The starting design was a 92-residue minibinder that sat against an XRE family transcriptional regulator from Novosphingobium, possibly a single domain of it, mainly through its third and fourth helices.

Target: MPRTLPMSPGTYLRLRREAADLPLPVLAAQVAGAPDRLRPVTAGDRLELQRRIEAAERDEAPLTMPQAALLRRAFPFELGVYELLLLRHQAGPGNCLPEPQLCRFCGCSWHDCCATTSGRPCAWVEGDPTLCTACARRAEAQARQTEREPA

Starting design: NEPTVEEEIKELMDKYIPDTKEGKELKKKMERVLKRMGKNPESDPHYYQALRYFLIQIARLSQSGGSKEKIEEFEKEMNEFLDKVEKKLDEQ

Predicted starting complex, target first:
Amino acid sequence: MPRTLPMSPGTYLRLRREAADLPLPVLAAQVAGAPDRLRPVTAGDRLELQRRIEAAERDEAPLTMPQAALLRRAFPFELGVYELLLLRHQAGPGNCLPEPQLCRFCGCSWHDCCATTSGRPCAWVEGDPTLCTACARRAEAQARQTEREPA
Amino acid sequence: NEPTVEEEIKELMDKYIPDTKEGKELKKKMERVLKRMGKNPESDPHYYQALRYFLIQIARLSQSGGSKEKIEEFEKEMNEFLDKVEKKLDEQ
């Protein structure tokens, strides 16, 4: 089995945004239109922000922490996790910085768990510290739905 | 005028690491390592952010009534990180 690569800071942002079902243009519009702005938002402002977020998700140009804080207003993710992933990414292999425990499919963490209808927080699947129970349940529900549609 | 990351770490440590035997030992180690980091200009400033990360996780679990087992896991991971930092400082 090939080795699992550490989650990049850009992948973390993308997974958390996708878990919120939030397309990039919508995110950019929400952040650009935040109520504390002192001037009207232009289409150029939104496009520039969209490009900035896209580059960060591709690990081409990281967000600054103030920029990440603005994004946090629009969808849930942990600023401390993002910062640590950035530091690990910049330090390269062999650094002694800690690695946060994250779900490989949704990027959830202990304090930023998946929303459930029951209100119970997600946990980690036994024997798989990179898979949360919410993602496992989602996969089971999809499999059950497929079984209901026999040819 | 704003608190430094080191000052924030000390505040979090004092508030959320209990005065048990194990907690006192952890605080003593953390204070020793912080002192060594401050005296070494080649010390990686990112170590402060990593310590803050651990303490914020512990604080949030404590505030939410989270599992003592998980709090102890974060304390253990932080203790191991401090050992790694000291080893790096010894190599400098």

On the binder's third helix, His46, Gln49 and Tyr53 met a leucine-rich target surface, while Arg52 and Arg60 formed salt bridges with target Glu83 and Glu78. Binder Tyr47, Ala50, Phe54, Phe81 and Lys84 covered the target's Cys96–Pro98 loop, and binder Gln57, Leu61 and Lys70 reached target Trp110 or His111. All structures and binding effects here came from computation, not measurement. Each mutant was compared with the template, the best design up to that point.

## Mutant 1: A50L+Q57I+F81M

For the binder carrying A50L+Q57I+F81M, predicted association was disfavored relative to the template. It could not be placed reliably on the target. Leucine may have crowded target Pro98 where Ala50 had fitted, isoleucine lacked the amide with which Gln57 could hydrogen-bond to target His111, and methionine removed a ring from the Cys96–Pro98 loop. Their effects could not be separated.

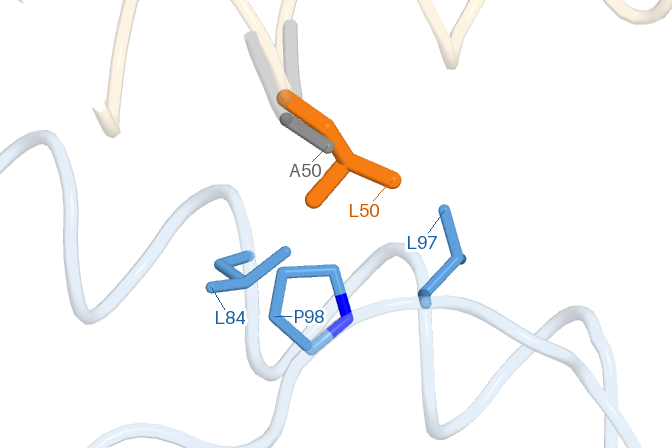
A50L is laid onto the template's pose, with the old side chain gray, the new one orange and target Leu84, Leu97 and Pro98 blue. In every panel, a dashed line is a polar contact in that particular model; the discussion ignores those that don't recur across predictions.

## Mutant 2: H46N+S67P

Next to the template, the H46N+S67P mutant was predicted to bind far better. Asn46 kept the histidine's contacts with target Leu87 and Leu97. In a binder loop, Pro67 settled against target Trp110, where serine had made no lasting contact, while binder Gln57 lost its packing against target His111. Proline suits an indole face and stiffens loops, a plausible but unisolated source of the gain. This became the template.

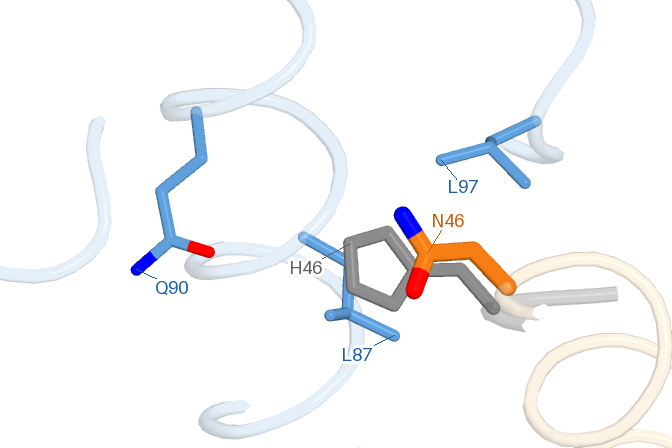
H46N is shown with target Leu87, Gln90 and Leu97.

## Mutant 3: R60T+F81M+K84I

For R60T+F81M+K84I, the modelled interface bound far worse, and no dependable pose emerged. Threonine could not replace Arg60's salt bridge to target Glu78. On the fourth helix, Phe81 and Lys84 had both rested on target Cys96, so the cover over that loop may also have suffered.

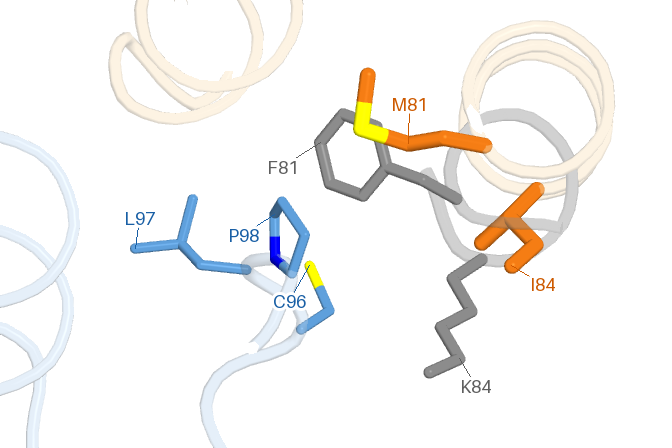
F81M and K84I are shown with target Cys96, Leu97 and Pro98.

## Mutant 4: A50V+L61Y+K70Q

With A50V+L61Y+K70Q, the binder's predicted hold loosened greatly, leaving its placement uncertain. Valine added bulk beside target Pro98, and tyrosine may have been too large where Leu61 had met target Trp110 and His111. Glutamine shortened and neutralized Lys70, which had lain against Trp110 and hydrogen-bonded to target Gln101.

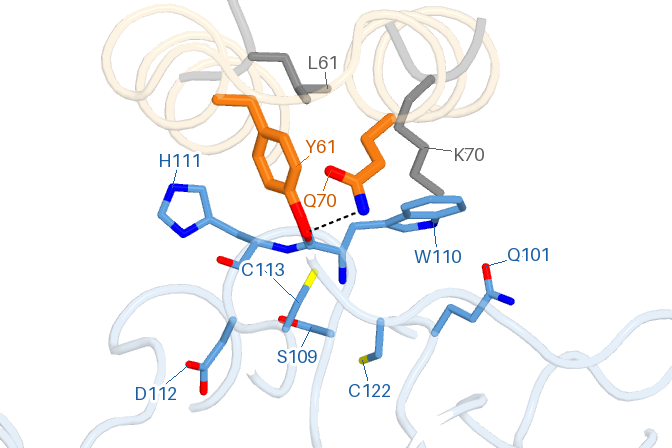
L61Y and K70Q are shown with nearby target residues, including Gln101, Trp110 and His111.

## Mutant 5: K21E+N79E

In the K21E+N79E mutant, predicted recognition was essentially intact. Neither position, on the binder's second and fourth helices, held a contact with the target before or after, which probably explained why the added negative charge mattered little. The template was kept.

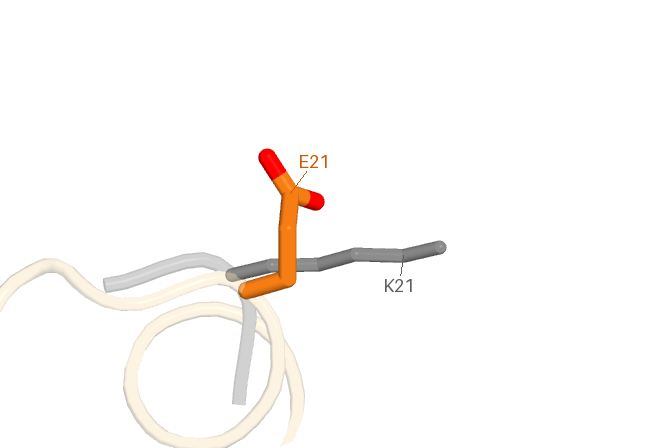
K21E is shown with no target residue close enough to draw.

## Mutant 6: N46F+F54L+L61V

For the binder carrying N46F+F54L+L61V, computed association was favored over the template. Phe46 retained target Leu87 and Leu97 and extended to Gln90 and Ala91, as suited a large nonpolar ring. Leu54 still met target Pro98, and the smaller Val61 kept target Trp110 but left His111. Binder Tyr53 gained target Val81, while binder Lys70 lost its hydrogen bond to Gln101. Broader nonpolar contact may have outweighed the losses, and all three substitutions were carried forward.

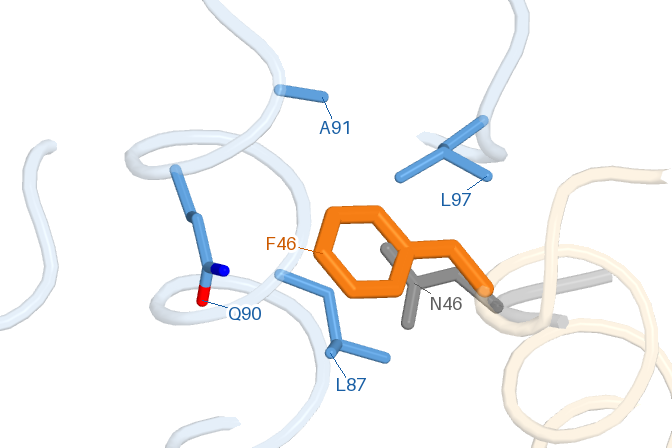
N46F is shown with target Leu87, Gln90, Ala91 and Leu97.

## Mutant 7: Y47I+Q57Y+F81E

Next to the template, Y47I+Q57Y+F81E was predicted to bind far worse, with no trustworthy arrangement of the complex. Both Tyr47 and Phe81 had covered target Cys96 and Leu97, and glutamate would have brought a charge to that nonpolar patch. Tyrosine may also have been too bulky for Gln57's hydrogen-bonding site at target His111.

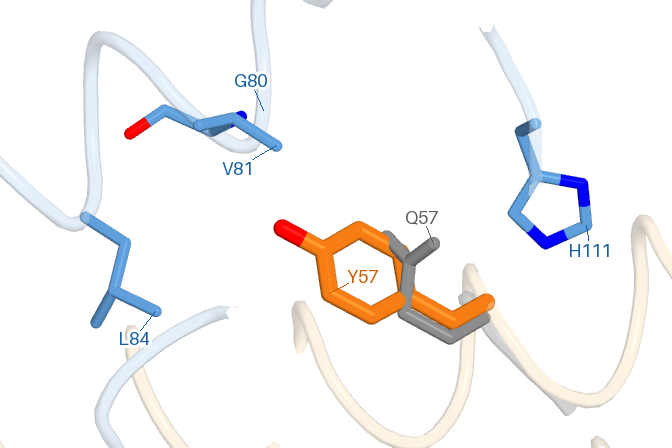
Q57Y is laid onto the template's pose beside target Gly80, Val81, Leu84 and His111.

## Mutant 8: F46H+Q57N+R60I

For F46H+Q57N+R60I, the computed interface bound much more weakly, and the pose was unresolved. Histidine put a more polar ring beside target Leu87 and Leu97. Asparagine kept Gln57's amide but perhaps fell short of target His111, and isoleucine offered no charge to target Glu78.

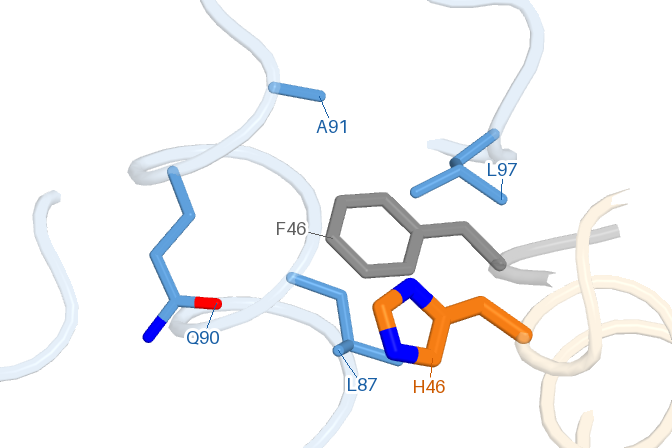
F46H is shown with target Leu87, Gln90, Ala91 and Leu97.

## Mutant 9: Q49K+R60K

With Q49K+R60K, the predicted hold tightened. Lys49 lay against target Leu87 as glutamine had, and Lys60 preserved both the salt bridge to target Glu78 and the contact with His111. Lysine's aliphatic stem and charged tip suited such mixed surroundings, but the unchanged contacts did not explain the gain. This became the template.

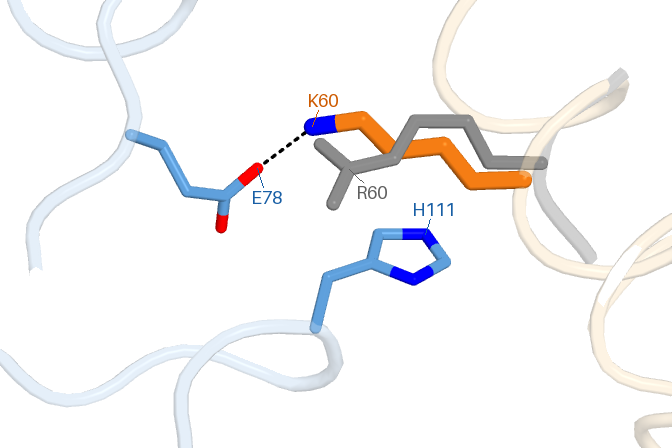
R60K is shown with target Glu78 and His111.

## Mutant 10: I9V+S64T

In the I9V+S64T mutant, predicted recognition was better. Position 9, on the binder's first helix, stayed clear of the target. Ser64 had grazed target Trp110, whereas Thr64 made no persistent contact, and binder Gln57 lost a hydrogen bond to target His111, keeping its backbone one. The contacts offered no reason for the improvement. Both substitutions were carried forward.

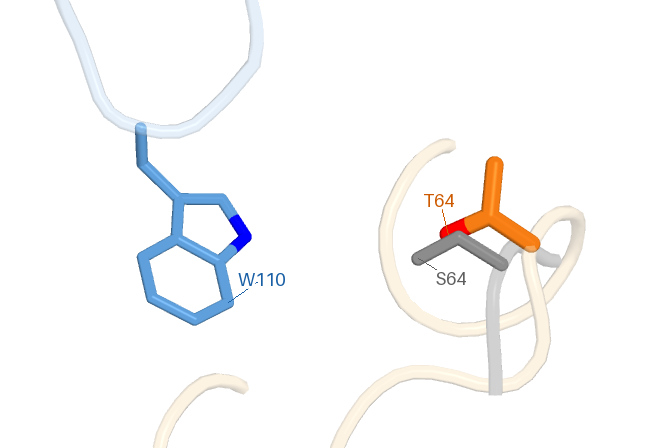
S64T is shown with target Trp110.

## Mutant 11: F46P+E73Q

For the binder carrying F46P+E73Q, predicted association was about on par with the template. Pro46 gave up target Gln90 and Ala91 but kept Leu87 and Leu97, while Gln73 newly brushed target Gln101. Covering the leucines may have mattered more than having an aromatic ring. The template was kept.

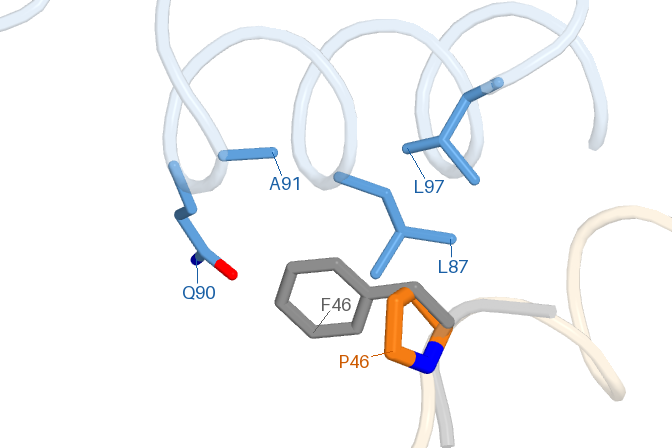
F46P is shown with target Leu87, Gln90, Ala91 and Leu97.

## Mutant 12: R52K+L54M+K60P

Next to the template, R52K+L54M+K60P was expected to bind far worse and could not be positioned with confidence. Lysine kept the charge Arg52 had offered target Glu83, and methionine remained nonpolar where Leu54 had met target Pro98. Proline was the harshest substitution chemically, removing the partner of target Glu78 and probably distorting the third helix, though it was not tested alone.

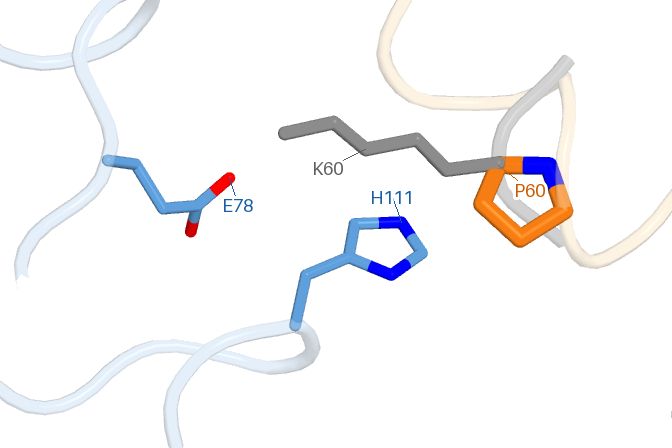
K60P is laid onto the template's pose beside target Glu78 and His111.

## Mutant 13: F46H+P67R

For F46H+P67R, the modelled interface bound worse. His46 retained only target Leu87, losing Gln90, Ala91 and Leu97, and Arg67 abandoned the proline's contact with target Trp110. Binder Gln57 regained a hydrogen bond to target His111, which apparently did not offset the lost packing at both ends of the interface.

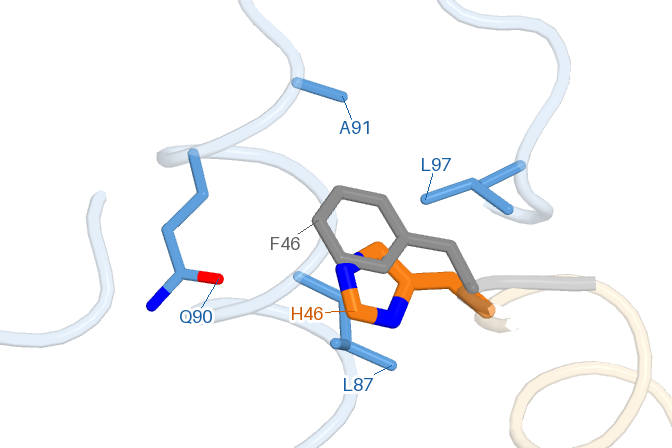
F46H is shown beside target Leu87, Gln90, Ala91 and Leu97.

## Mutant 14: Q57M+K60R

With Q57M+K60R, the predicted hold loosened sharply. Yet Met57 kept the backbone hydrogen bond with target His111 and added packing there, while Arg60 matched lysine's contacts with target Glu78 and His111. The contacts therefore did not explain the drop. Because arginine had served in earlier templates, suspicion leaned toward losing the glutamine, without proof.

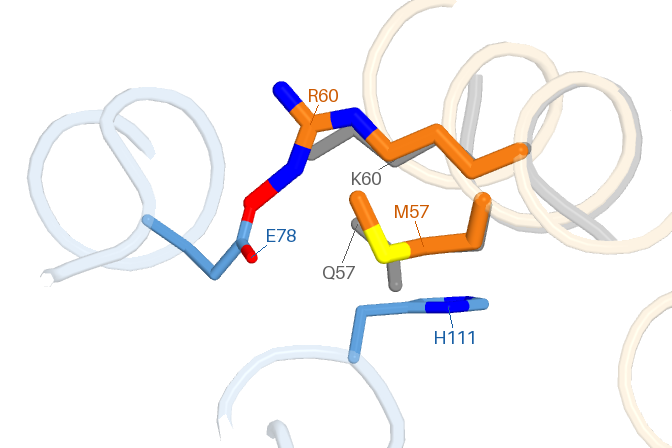
K60R and Q57M are shown with target Glu78 and His111.

## Mutant 15: E75M+M78A

In the E75M+M78A mutant, computed recognition was about the same. Both binder positions lay on the fourth helix and had no sustained target contact with either side chain. The template was kept.

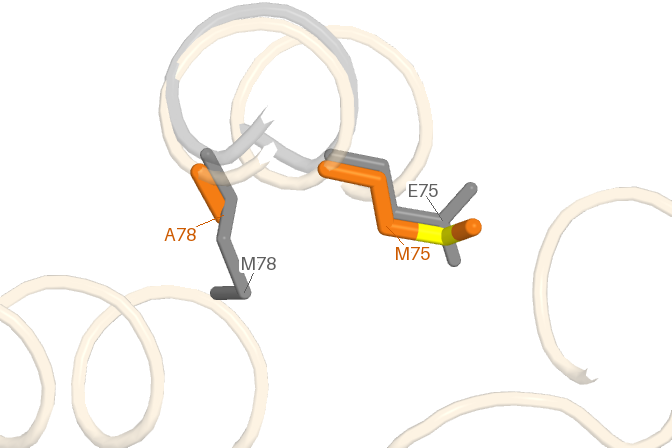
E75M and M78A are shown with no target residue close enough to draw.

## The final design

The best design was mutant 10, which differed from the start by I9V+H46F+Q49K+F54L+R60K+L61V+S64T+S67P. It was predicted to bind far better than the start, with a confidently modelled interface.

Final design: NEPTVEEEVKELMDKYIPDTKEGKELKKKMERVLKRMGKNPESDPFYYKALRYLLIQIAKVSQTGGPKEKIEEFEKEMNEFLDKVEKKLDEQ

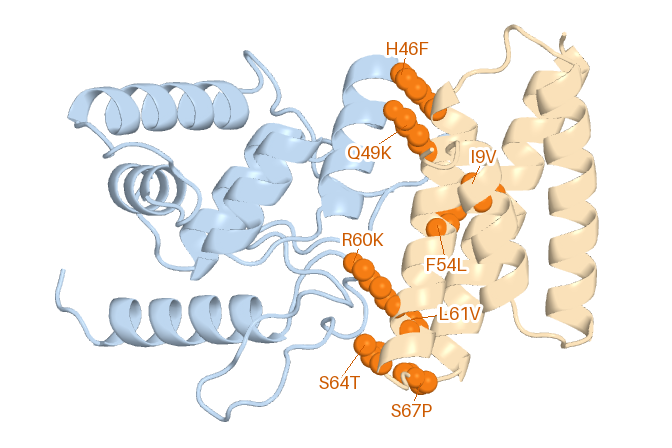
The final complex is shown with the target pale blue, the binder pale orange and side chains that differ from the start as orange spheres.

## What the target wanted

Since substitutions always came in groups, preferences at single positions remained inferences. The predictions favored nonpolar cover over the target's leucines and Cys96–Pro98 loop. Binder position 46 did well when it reached both Leu87 and Leu97, with phenylalanine or, comparably, proline. Aromatic Tyr47 and Phe81, small Ala50 and moderately sized Leu54 covered the loop, with Lys84 alongside, while Tyr53 and the stem of Lys49 lay on the target's helical surface.

They also favored positive charges at binder positions 52 and 60, facing target Glu83 and Glu78. Around target Trp110 and His111, the preferred binder residues were Gln57, a compact aliphatic residue at 61, Pro67 and Lys70.

The substitutions to avoid were those found only in mutants predicted to bind worse, especially any replacement of Gln57 or Phe81, a larger residue at 50, or an uncharged one at 60. Changes at binder positions 21, 75, 78 and 79, outside the interface, made little predicted difference.